# A Nanobody Against a Cyanobacterial WGR Domain, Change by Change

Our target was a WGR domain-containing protein from Cyanophyceae, and the binder was a nanobody. Both are numbered sequentially along the chains shown here.

Target sequence: MGRIAYQFKLWKSAEWRRGERVYWCEVKQDLFGSWVVLRHWRGVKSGKWGMKETVCESYADAETLFEVVAKRREKRNYVRVEG

Starting nanobody: QVQLQESGGGLVQAGGSLRLSCAASGTSFRAIIDGWYRQAPGKQREWVAGIDKDGNLSYADFVKGRFTISRDNAKNTVFLQMNSLKPEDTAVYYCNRRRLRNPTGPDPWGKGTQVTVSS

The predicted pose of the binder on its target:
């Protein structure tokens, strides 16, 4: 059990889709308590995927990055299906 | 509770090879992605490679075909074969198991294994 105060109410995620492409973004804290933004994408039929983890200095920075991701997905004609 | 333990690190000359192992024990969950990360002193950790639940592989760009991730489900073990090692690959290597959409806690990580590549 860690000594980190996890703020689970602030953790959030969303999923977007465009055809066979799936994009996921999550804001949470890691094992050390740092705020991270996890991005994960894949092609459902191809099985090709990638990910990116960004460690942020604060929740505010992580939330800002999450909103940038969300706006970019919408500009690229993804439809938010969860989150 | 799942516990992860890396092994196989050590000191190797540039151009050499190492094979890292990540054994899981205890009550485990099915991860979406089994992954390898590394962290050099003074740097943020970075993702190296992953294998998803369907067996699809993905690698960071800096790997450039030098590393291969694999998994033996019967032994509950994930491997990282590292070839053509360079001094910049010197780092502590960690494995983890990720569940996307898990609001109940951080993903489990191993304690790490040191890889040192001399010139």
């Amino acid at each position: 059990m860690g000594r980190i105060a996890y703020q689970f109410k602030l953790w959030k995620s969303a999923e977007w889709r465009r055809g066979e492409r799936v994009y996921w973004c999550e804001v949470k804290q890691d094992l050390f308590g740092s705020w991270v933004v996890l991005r994960h994408w894949r092609g459902v039929k191809s099985g090709k995927w990638g990910m990116k983890e960004t460690v942020c200095e604060s929740y505010a920075d992580a939330e800002t990055l999450f909103e940038v991701v969300a706006k970019r997905r919408e500009k690229r004609n993804y439809v938010r299906v969860e989150g | 509770q799942v516990q992860l333990q890396e092994s196989g690190g050590g000191l190797v000359q540039a151009g050499g090879s190492l094979r890292l192992s990540c054994a899981a024990s205890g009550t485990s969950f099915r991860a979406i992605i089994d992954g390898w990360y590394r962290q050099a002193p003074g740097k943020q950790r970075e993702w190296v490679a992953g294998i998803d639940k369907d067996g699809n592989l993905s690698y960071a760009d800096f790997v450039k075909g030098r590393f291969t991730i694999s998994r033996d489900n019967a032994k509950n073990t994930v491997f990282l074969q590292m070839n053509s090692l360079k001094p910049e690959d010197t780092a502590v290597y960690y494995c983890n198991r990720r569940r996307l959409r898990n609001p109940t806690g951080p993903d489990p990580w191993g304690k790490g294994t040191q890889v040192t590549v001399s010139s």

Everything that follows, shapes and outcomes alike, was computed from predicted structures judged at the binding interface; nothing was measured.

## 1. L57W

The first design replaced a leucine in the binder's CDR2 with tryptophan, L57W, and it was predicted to impair binding relative to the starting nanobody. L57 had only grazed the target's W49, and the much larger W57 did no more than that. Meanwhile, R101 in the binder's CDR3 lost its salt bridge with the target's E82 and came near two target arginines, R17 and R42. My inference is that the added bulk bought no useful contact, while the charge pairing elsewhere got worse. The starting nanobody remained the best design so far.

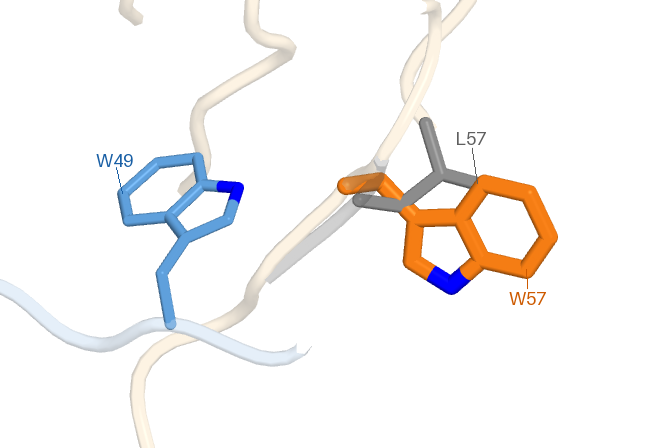
L57W in close-up, with the old side chain in gray, the new one in orange and the target's W49 in blue. These views use one predicted model apiece and draw its polar contacts as dashes; some don't hold up in repeat predictions, and the text doesn't count them.

## 2. D107F

Next came D107F, in CDR3, again made on the starting nanobody. It was inferior by the score. The binder's D107 had formed a salt bridge with the target's K28, a negative side chain against a positive one. F107 settled into no steady contact with the target at all. Phenylalanine carries no charge, so the likely cost was the lost pairing with K28. The change was dropped.

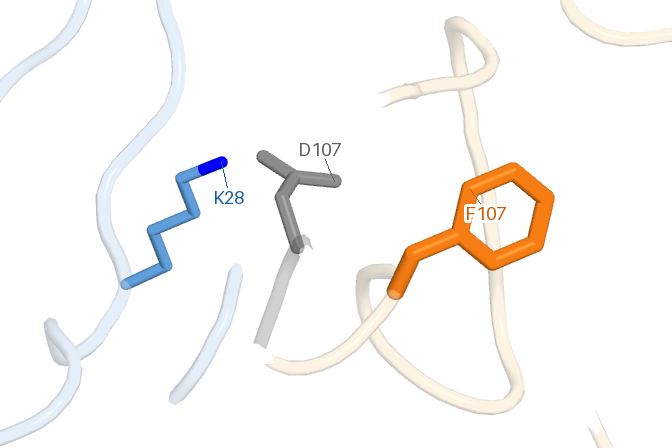
D107F in close-up, with the target's K28.

## 3. I33V, G50A, N56G and T104D

This design made four changes at once to the starting nanobody: I33V in CDR1, G50A and N56G in CDR2, and T104D in CDR3. Predicted affinity decreased sharply. Before the changes, I33 had packed against the target's H40 and W49, N56 had sat against G47 and given a backbone hydrogen bond to W49, and G50 and T104 had made only slight contact, with W49 and F8 respectively. Afterwards the model could not place the binder with confidence, so there were no new contacts to read. With four changes together, the blame can't be assigned to any one of them. The starting nanobody stayed in front.

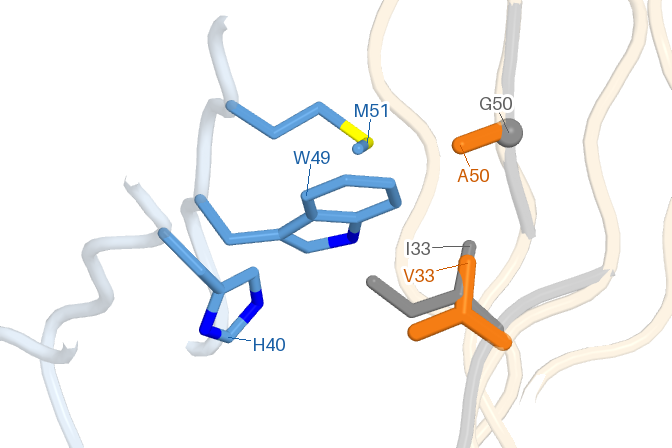
I33V and G50A laid onto the earlier design's pose, with the target's H40, W49 and M51.

## 4. G50R, S58W, R101Q and D107E

Four more changes went onto the starting nanobody: G50R and S58W in CDR2, R101Q and D107E in CDR3. This design was expected to reduce affinity by a wide margin. The original S58 had used its side chain to hydrogen-bond to the backbone of the target's W49. R101 had paired with the target's E15 and E82 and lain against W24, and D107 had held K28. The binding arrangement was again too uncertain to show what replaced those contacts. Two bulky side chains entered CDR2 and a positive charge left CDR3, but nothing here separates their effects. None of the four was kept.

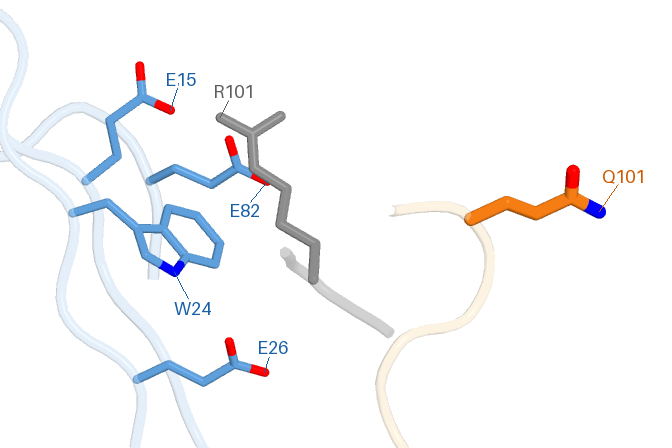
R101Q laid onto the earlier design's pose, with the target's E15, W24, E26 and E82.

## 5. L57E

L57E returned to the CDR2 position from the first design, this time with a negatively charged side chain. Predicted affinity was about the same as for the starting nanobody. Like leucine, E57 only skimmed the target's W49. Elsewhere, the binder's P106 picked up packing against the target's W11, with no visible benefit overall. A side chain with so little contact probably has little to lose, which would fit this near-neutral result. The change was not carried forward.

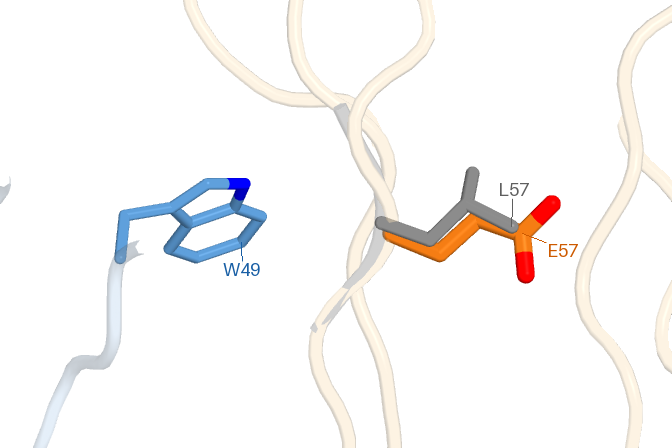
L57E in close-up, with the target's W49.

## 6. D107R

D107R reversed the charge at the CDR3 position that had faced the target's K28. The design was predicted to impair binding severely. In the starting nanobody, D107 and K28 had formed a salt bridge; an arginine there would set positive against positive. Repulsion is a reasonable inference, but only an inference, because the model gave no trustworthy placement for the changed binder. The starting nanobody was still the best design so far.

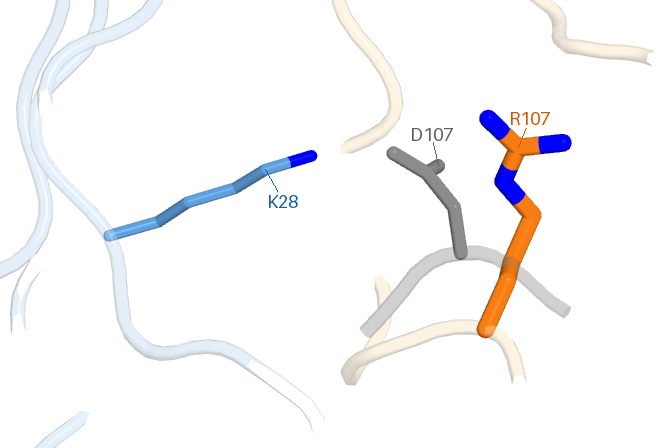
D107R in close-up, with the target's K28.

## 7. L57Y

With L57Y, an aromatic side chain went into CDR2 position 57 once more, now with a hydroxyl group. The design was inferior by the score. Y57 made the same slight contact with the target's W49 that L57 had made, and no other contact shifted noticeably. The contacts therefore don't explain the drop. At most, one can say that a large aromatic ring found nothing extra to hold here. The starting nanobody went forward unchanged.

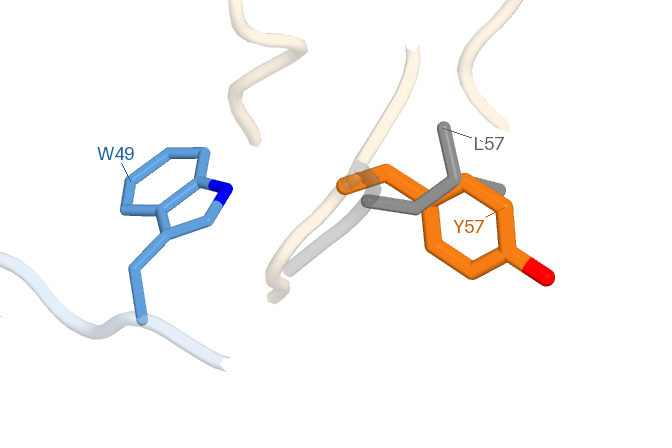
L57Y in close-up, with the target's W49.

## 8. N56I, L57D, P103R and G105K

Here the starting nanobody took four changes: N56I and L57D in CDR2, P103R and G105K in CDR3. Together they were predicted to improve binding, and all four were carried forward into a new best design so far.

I56 kept the backbone hydrogen bond to the target's W49 and now packed on that tryptophan, where N56 had packed on G47. D57 still barely met W49. R103 gained a side-chain hydrogen bond to the backbone of the target's W11, while K105 stayed at the fringe near F8 and W11, as G105 had. Elsewhere, the binder's D52 formed a salt bridge with the target's R42 and a hydrogen bond with W49, Y37 hydrogen-bonded to E53, and P106 let go of L31. Greasy packing on W49 is a plausible contributor, but the four changes came as a package and none can claim the gain.

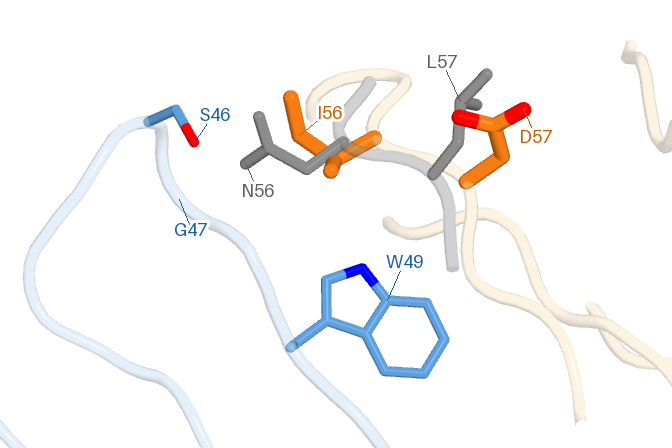
N56I and L57D in close-up, with the target's S46, G47 and W49.

## 9. R101M

R101M, in CDR3, was superior by the score, and M101 joined the best design so far. The result is surprising at first, because R101 had formed salt bridges with the target's E15 and E82. M101 gave those up. In exchange it packed against S13, A14, E15, W24 and E82, and its backbone hydrogen-bonded to the target's E26. The binder's Y37 lost its hydrogen bond to E53 along the way. The new backbone bond may have helped outweigh the lost charge pairs, though this one comparison can't separate it from the new packing.

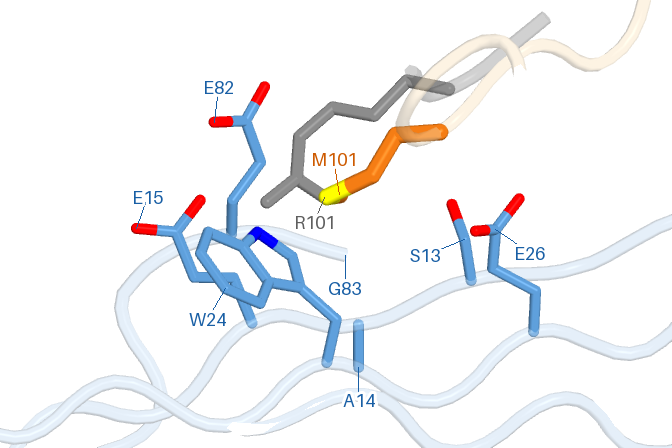
R101M in close-up, with the target's S13, A14, E15, W24, E26, E82 and G83.

## 10. I32N

The next change, I32N, was in CDR1. It was expected to enhance affinity, and N32 was carried forward. I32 had only brushed the target's H40, and N32 made no steady contact with the target. Meanwhile the binder's L100, in CDR3, gained packing against H40. So the benefit did not come from a new grip by N32 itself. A polar side chain may simply be more comfortable than a greasy one where the target offers little cover, but the contacts give only a partial account.

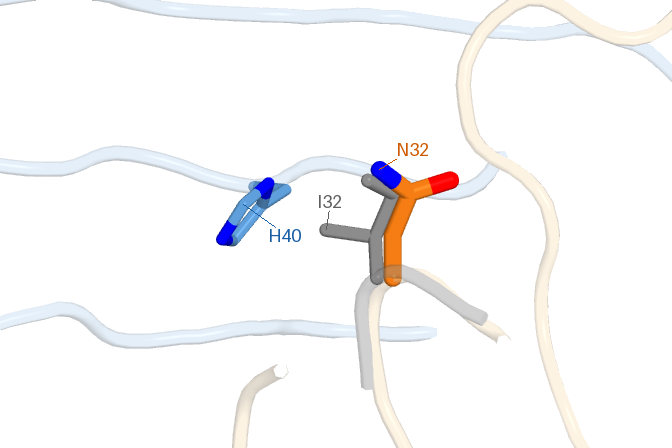
I32N in close-up, with the target's H40.

## 11. M101W

M101W put a large aromatic side chain at the CDR3 position that had just become methionine. Predicted affinity decreased against the best design so far. W101 still packed on the target's S13, A14, W24 and E82, and it added E15. What disappeared was the backbone hydrogen bond to E26, along with packing by the binder's R103 on the target's W11 and K12. The extra size probably disturbed the loop more than the extra surface repaid. M101 stayed.

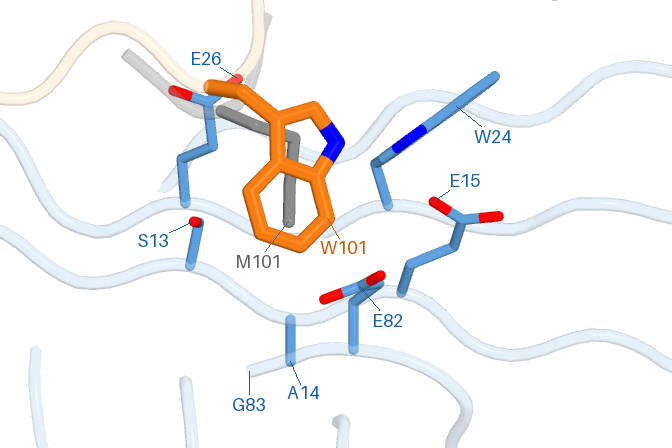
M101W in close-up, with the target's S13, A14, E15, W24, E26, E82 and G83.

## 12. D34E

D34E lengthened an acidic side chain in CDR1 while keeping its charge. Predicted affinity barely moved. Neither D34 nor E34 had a steady contact with the target, so a small change in length, with the same charge, had little opportunity to matter directly. The design was level with the best so far rather than ahead of it, and D34 was retained.

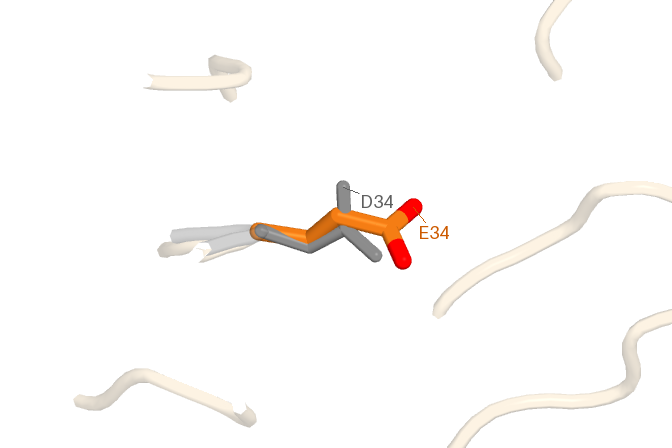
D34E in close-up, with no target residue close enough to be drawn.

## 13. D57P, S58G, N102D and K105T

This design combined D57P and S58G in CDR2 with N102D and K105T in CDR3. It was predicted to impair binding. The clearest local loss was at position 58: S58 had hydrogen-bonded through its side chain to the backbone of the target's W49 and packed on it, whereas G58 hardly met W49. P57, D102 and T105 kept the same slight contacts as the residues they replaced. Further afield, the binder's D52 came off W49 and Y94 came off F32, while W47 gained packing on G50. Glycine has no side chain to make the serine's bond, a likely part of the cost, but the other three changes can't be cleared. The best design so far was left alone.

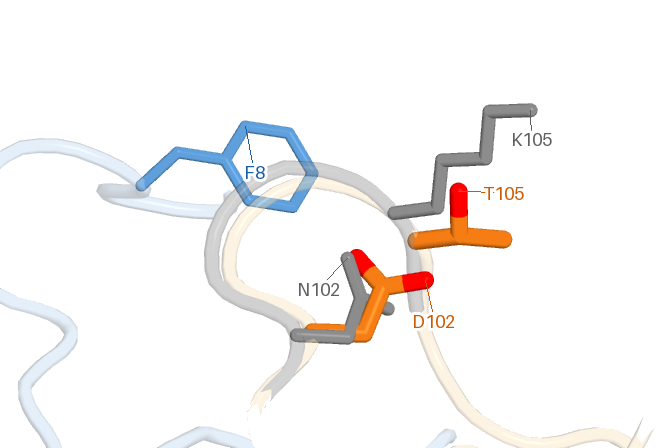
N102D and K105T in close-up, with the target's F8.

## 14. I33L, D54S, T104L and D107E

Four changes came together again: I33L in CDR1, D54S in CDR2, and T104L and D107E in CDR3. The design was far inferior by the score. L33 kept its packing on the target's W49 but lost H40, which I33 had also touched. E107 preserved the salt bridge with K28, so that pairing alone was not enough to rescue the design. S54 had no steady contact, just like D54, and L104 only grazed F8, as T104 had. The framework also loosened: Y37 left the target's E53, and Y94 left L31 and F32. These losses fit the direction of the result, but not one responsible change. All four were discarded.

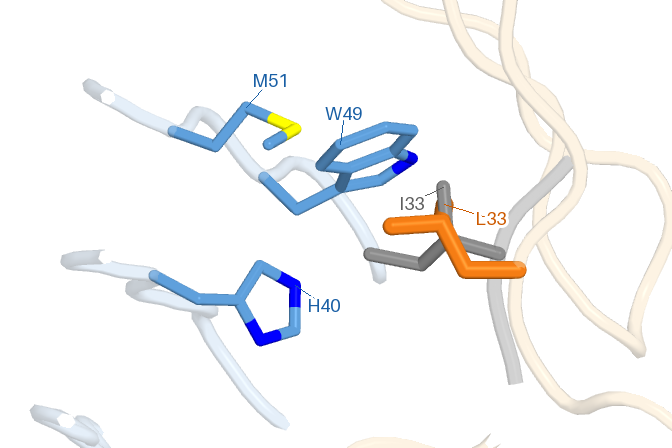
I33L in close-up, with the target's H40, W49 and M51.

## 15. L100T, K105S, P106F and D107N

All four changes in this design fell in CDR3: L100T, K105S, P106F and D107N. Predicted affinity decreased heavily. In the best design so far, L100 had packed on the target's H40, P106 on Y6 and F8, and D107 had paired with K28; K105 had been peripheral. The changed binder could not be positioned reliably, so its replacement contacts are unknown. Asparagine is neutral and can't restore aspartate's salt bridge, which may have contributed, but three other changes were made beside it. The earlier CDR3 was kept.

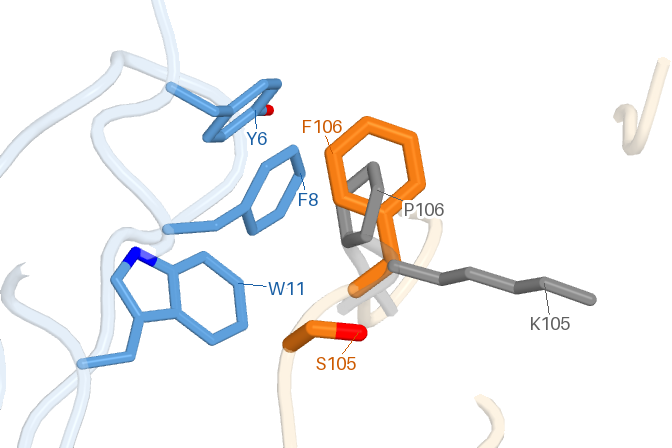
P106F and K105S laid onto the earlier design's pose, with the target's Y6, F8 and W11.

## 16. G50L

G50L tested a larger side chain by itself at a CDR2 glycine. It was predicted to impair binding greatly, even though L50 packed on the target's W49 and M51, where G50 had barely reached W49. The surrounding contacts rearranged. The binder's W47 came off W49 and hydrogen-bonded to the backbone of M51 instead, Y37 left E53, and Y94 left F32. R45 gained packing on L31, and M101 on E15. The added bulk probably crowded neighbors that had already been well placed. G50 remained in the best design so far.

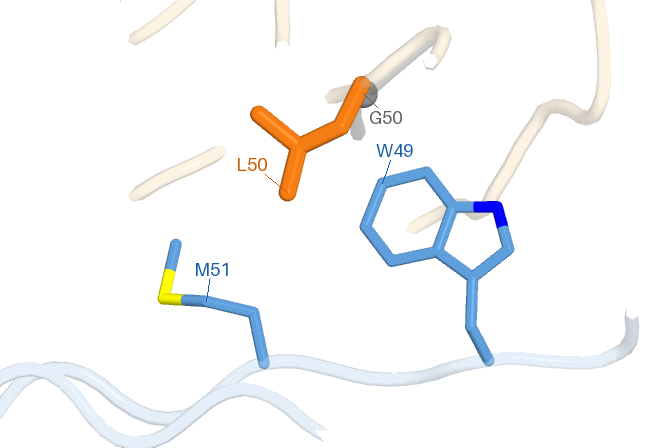
G50L in close-up, with the target's W49 and M51.

## 17. S58F

S58F exchanged a small polar side chain in CDR2 for a large aromatic one. The design was expected to reduce affinity. F58 spread over the target's H40, W49, G50 and M51, more surface than S58 had covered, but it could not make the serine's side-chain hydrogen bond to the backbone of W49. The binder's I33, W47 and D52 all lost their packing on W49 too. New contacts from Y37 to E53, N102 to K28 and R103 to S13 did not make up the difference. The likely lesson is that F58 gained its surface at its neighbors' expense. S58 was kept.

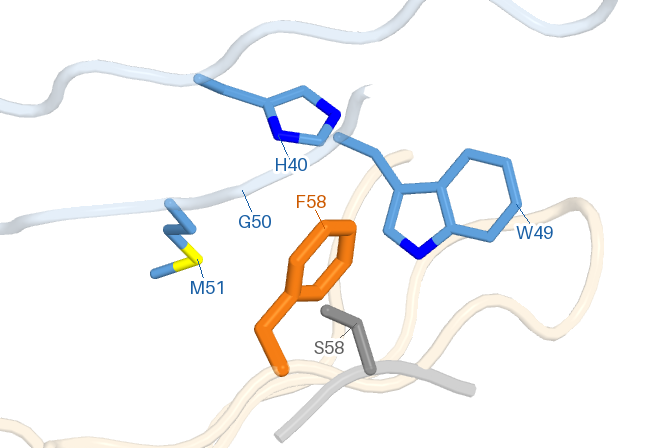
S58F in close-up, with the target's H40, W49, G50 and M51.

## 18. I33V

I33V trimmed a greasy CDR1 side chain slightly. On its own, it left predicted affinity about where it was. V33 still packed on the target's W49 but no longer on H40. Valine is smaller than isoleucine yet just as nonpolar, so holding on to W49 may have been enough. With no clear advantage, the change was not adopted.

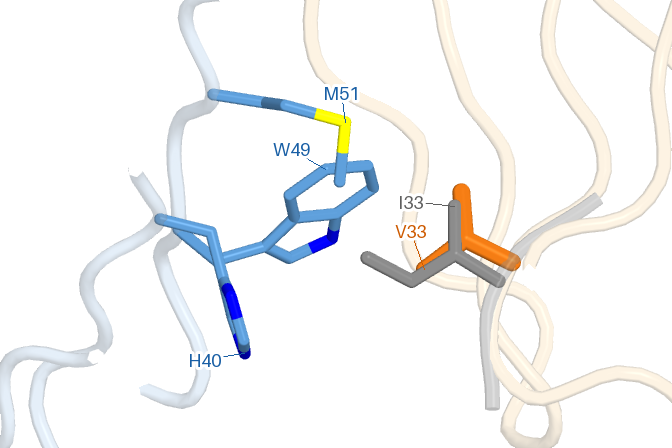
I33V in close-up, with the target's H40, W49 and M51.

## 19. M101G

M101G removed the side chain at the CDR3 position that had earlier changed from arginine to methionine. Predicted affinity was roughly the same as for the best design so far. G101 lost the methionine's packing on the target's S13, A14, W24 and E82, and the binder's R103 lost its packing on K12. The backbone hydrogen bond to E26 survived. That bond was present with methionine and glycine but absent with arginine and tryptophan, so it may matter more here than side-chain packing. M101 was retained.

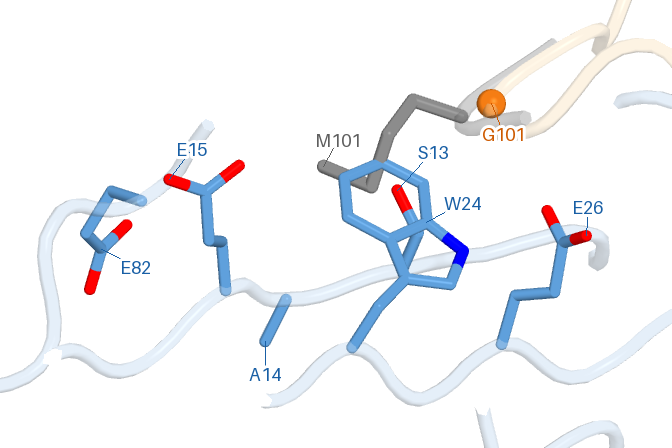
M101G in close-up, with the target's S13, A14, E15, W24, E26 and E82.

## The final design

The best design overall was the one reached with I32N. It carried N56I, L57D, P103R, G105K, R101M and I32N, and it was predicted to bind far better than the starting nanobody.

Final nanobody: QVQLQESGGGLVQAGGSLRLSCAASGTSFRANIDGWYRQAPGKQREWVAGIDKDGIDSYADFVKGRFTISRDNAKNTVFLQMNSLKPEDTAVYYCNRRRLMNRTKPDPWGKGTQVTVSS

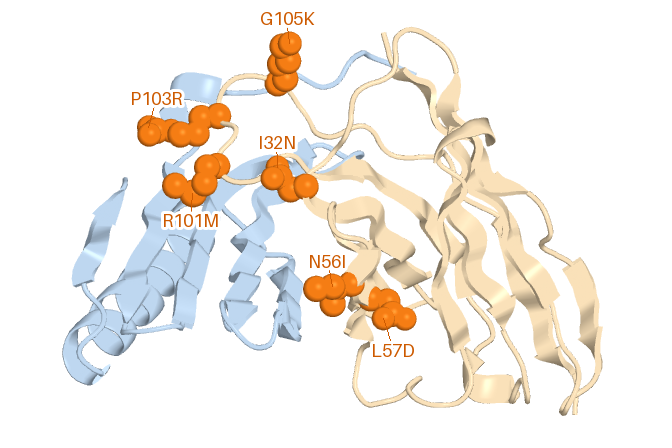
The whole final complex, with the target in pale blue, the binder in pale orange and the side chains that differ from the start as orange spheres.

## What this target wants from a binder

The predictions favor a snug, mostly greasy surface around the target's W49. In the binder, position 33 wants a modest nonpolar side chain: isoleucine and valine scored alike, while leucine was tried only within a failed group. W47 and I56 also pack on W49, though isoleucine's own contribution at 56 was never isolated. Position 50 is best left as glycine, since leucine alone was very costly there. Position 58 favors serine, small enough to fit and able to hydrogen-bond to the backbone of W49. Position 57 tolerates an acidic side chain, but large aromatics are better avoided.

In CDR3, position 107 should be acidic to pair with the target's K28. Aspartate is the safest choice, because glutamate appeared only in groups that did poorly. At position 101, the predictions favor a residue that lets the backbone bond to E26 form; methionine and glycine both did, and tryptophan did not. L100 and P106 offer nonpolar contacts to H40 and to Y6 and F8, but their replacements were tested only together.

Around the rim, R45 and R98 form salt bridges with acidic target residues, and W109 packs on L31. None of these three was varied, so their importance is inferred from contacts alone. The broader caution is that a bigger side chain can touch more of this target and still be predicted to bind worse, if it pushes good neighbors away.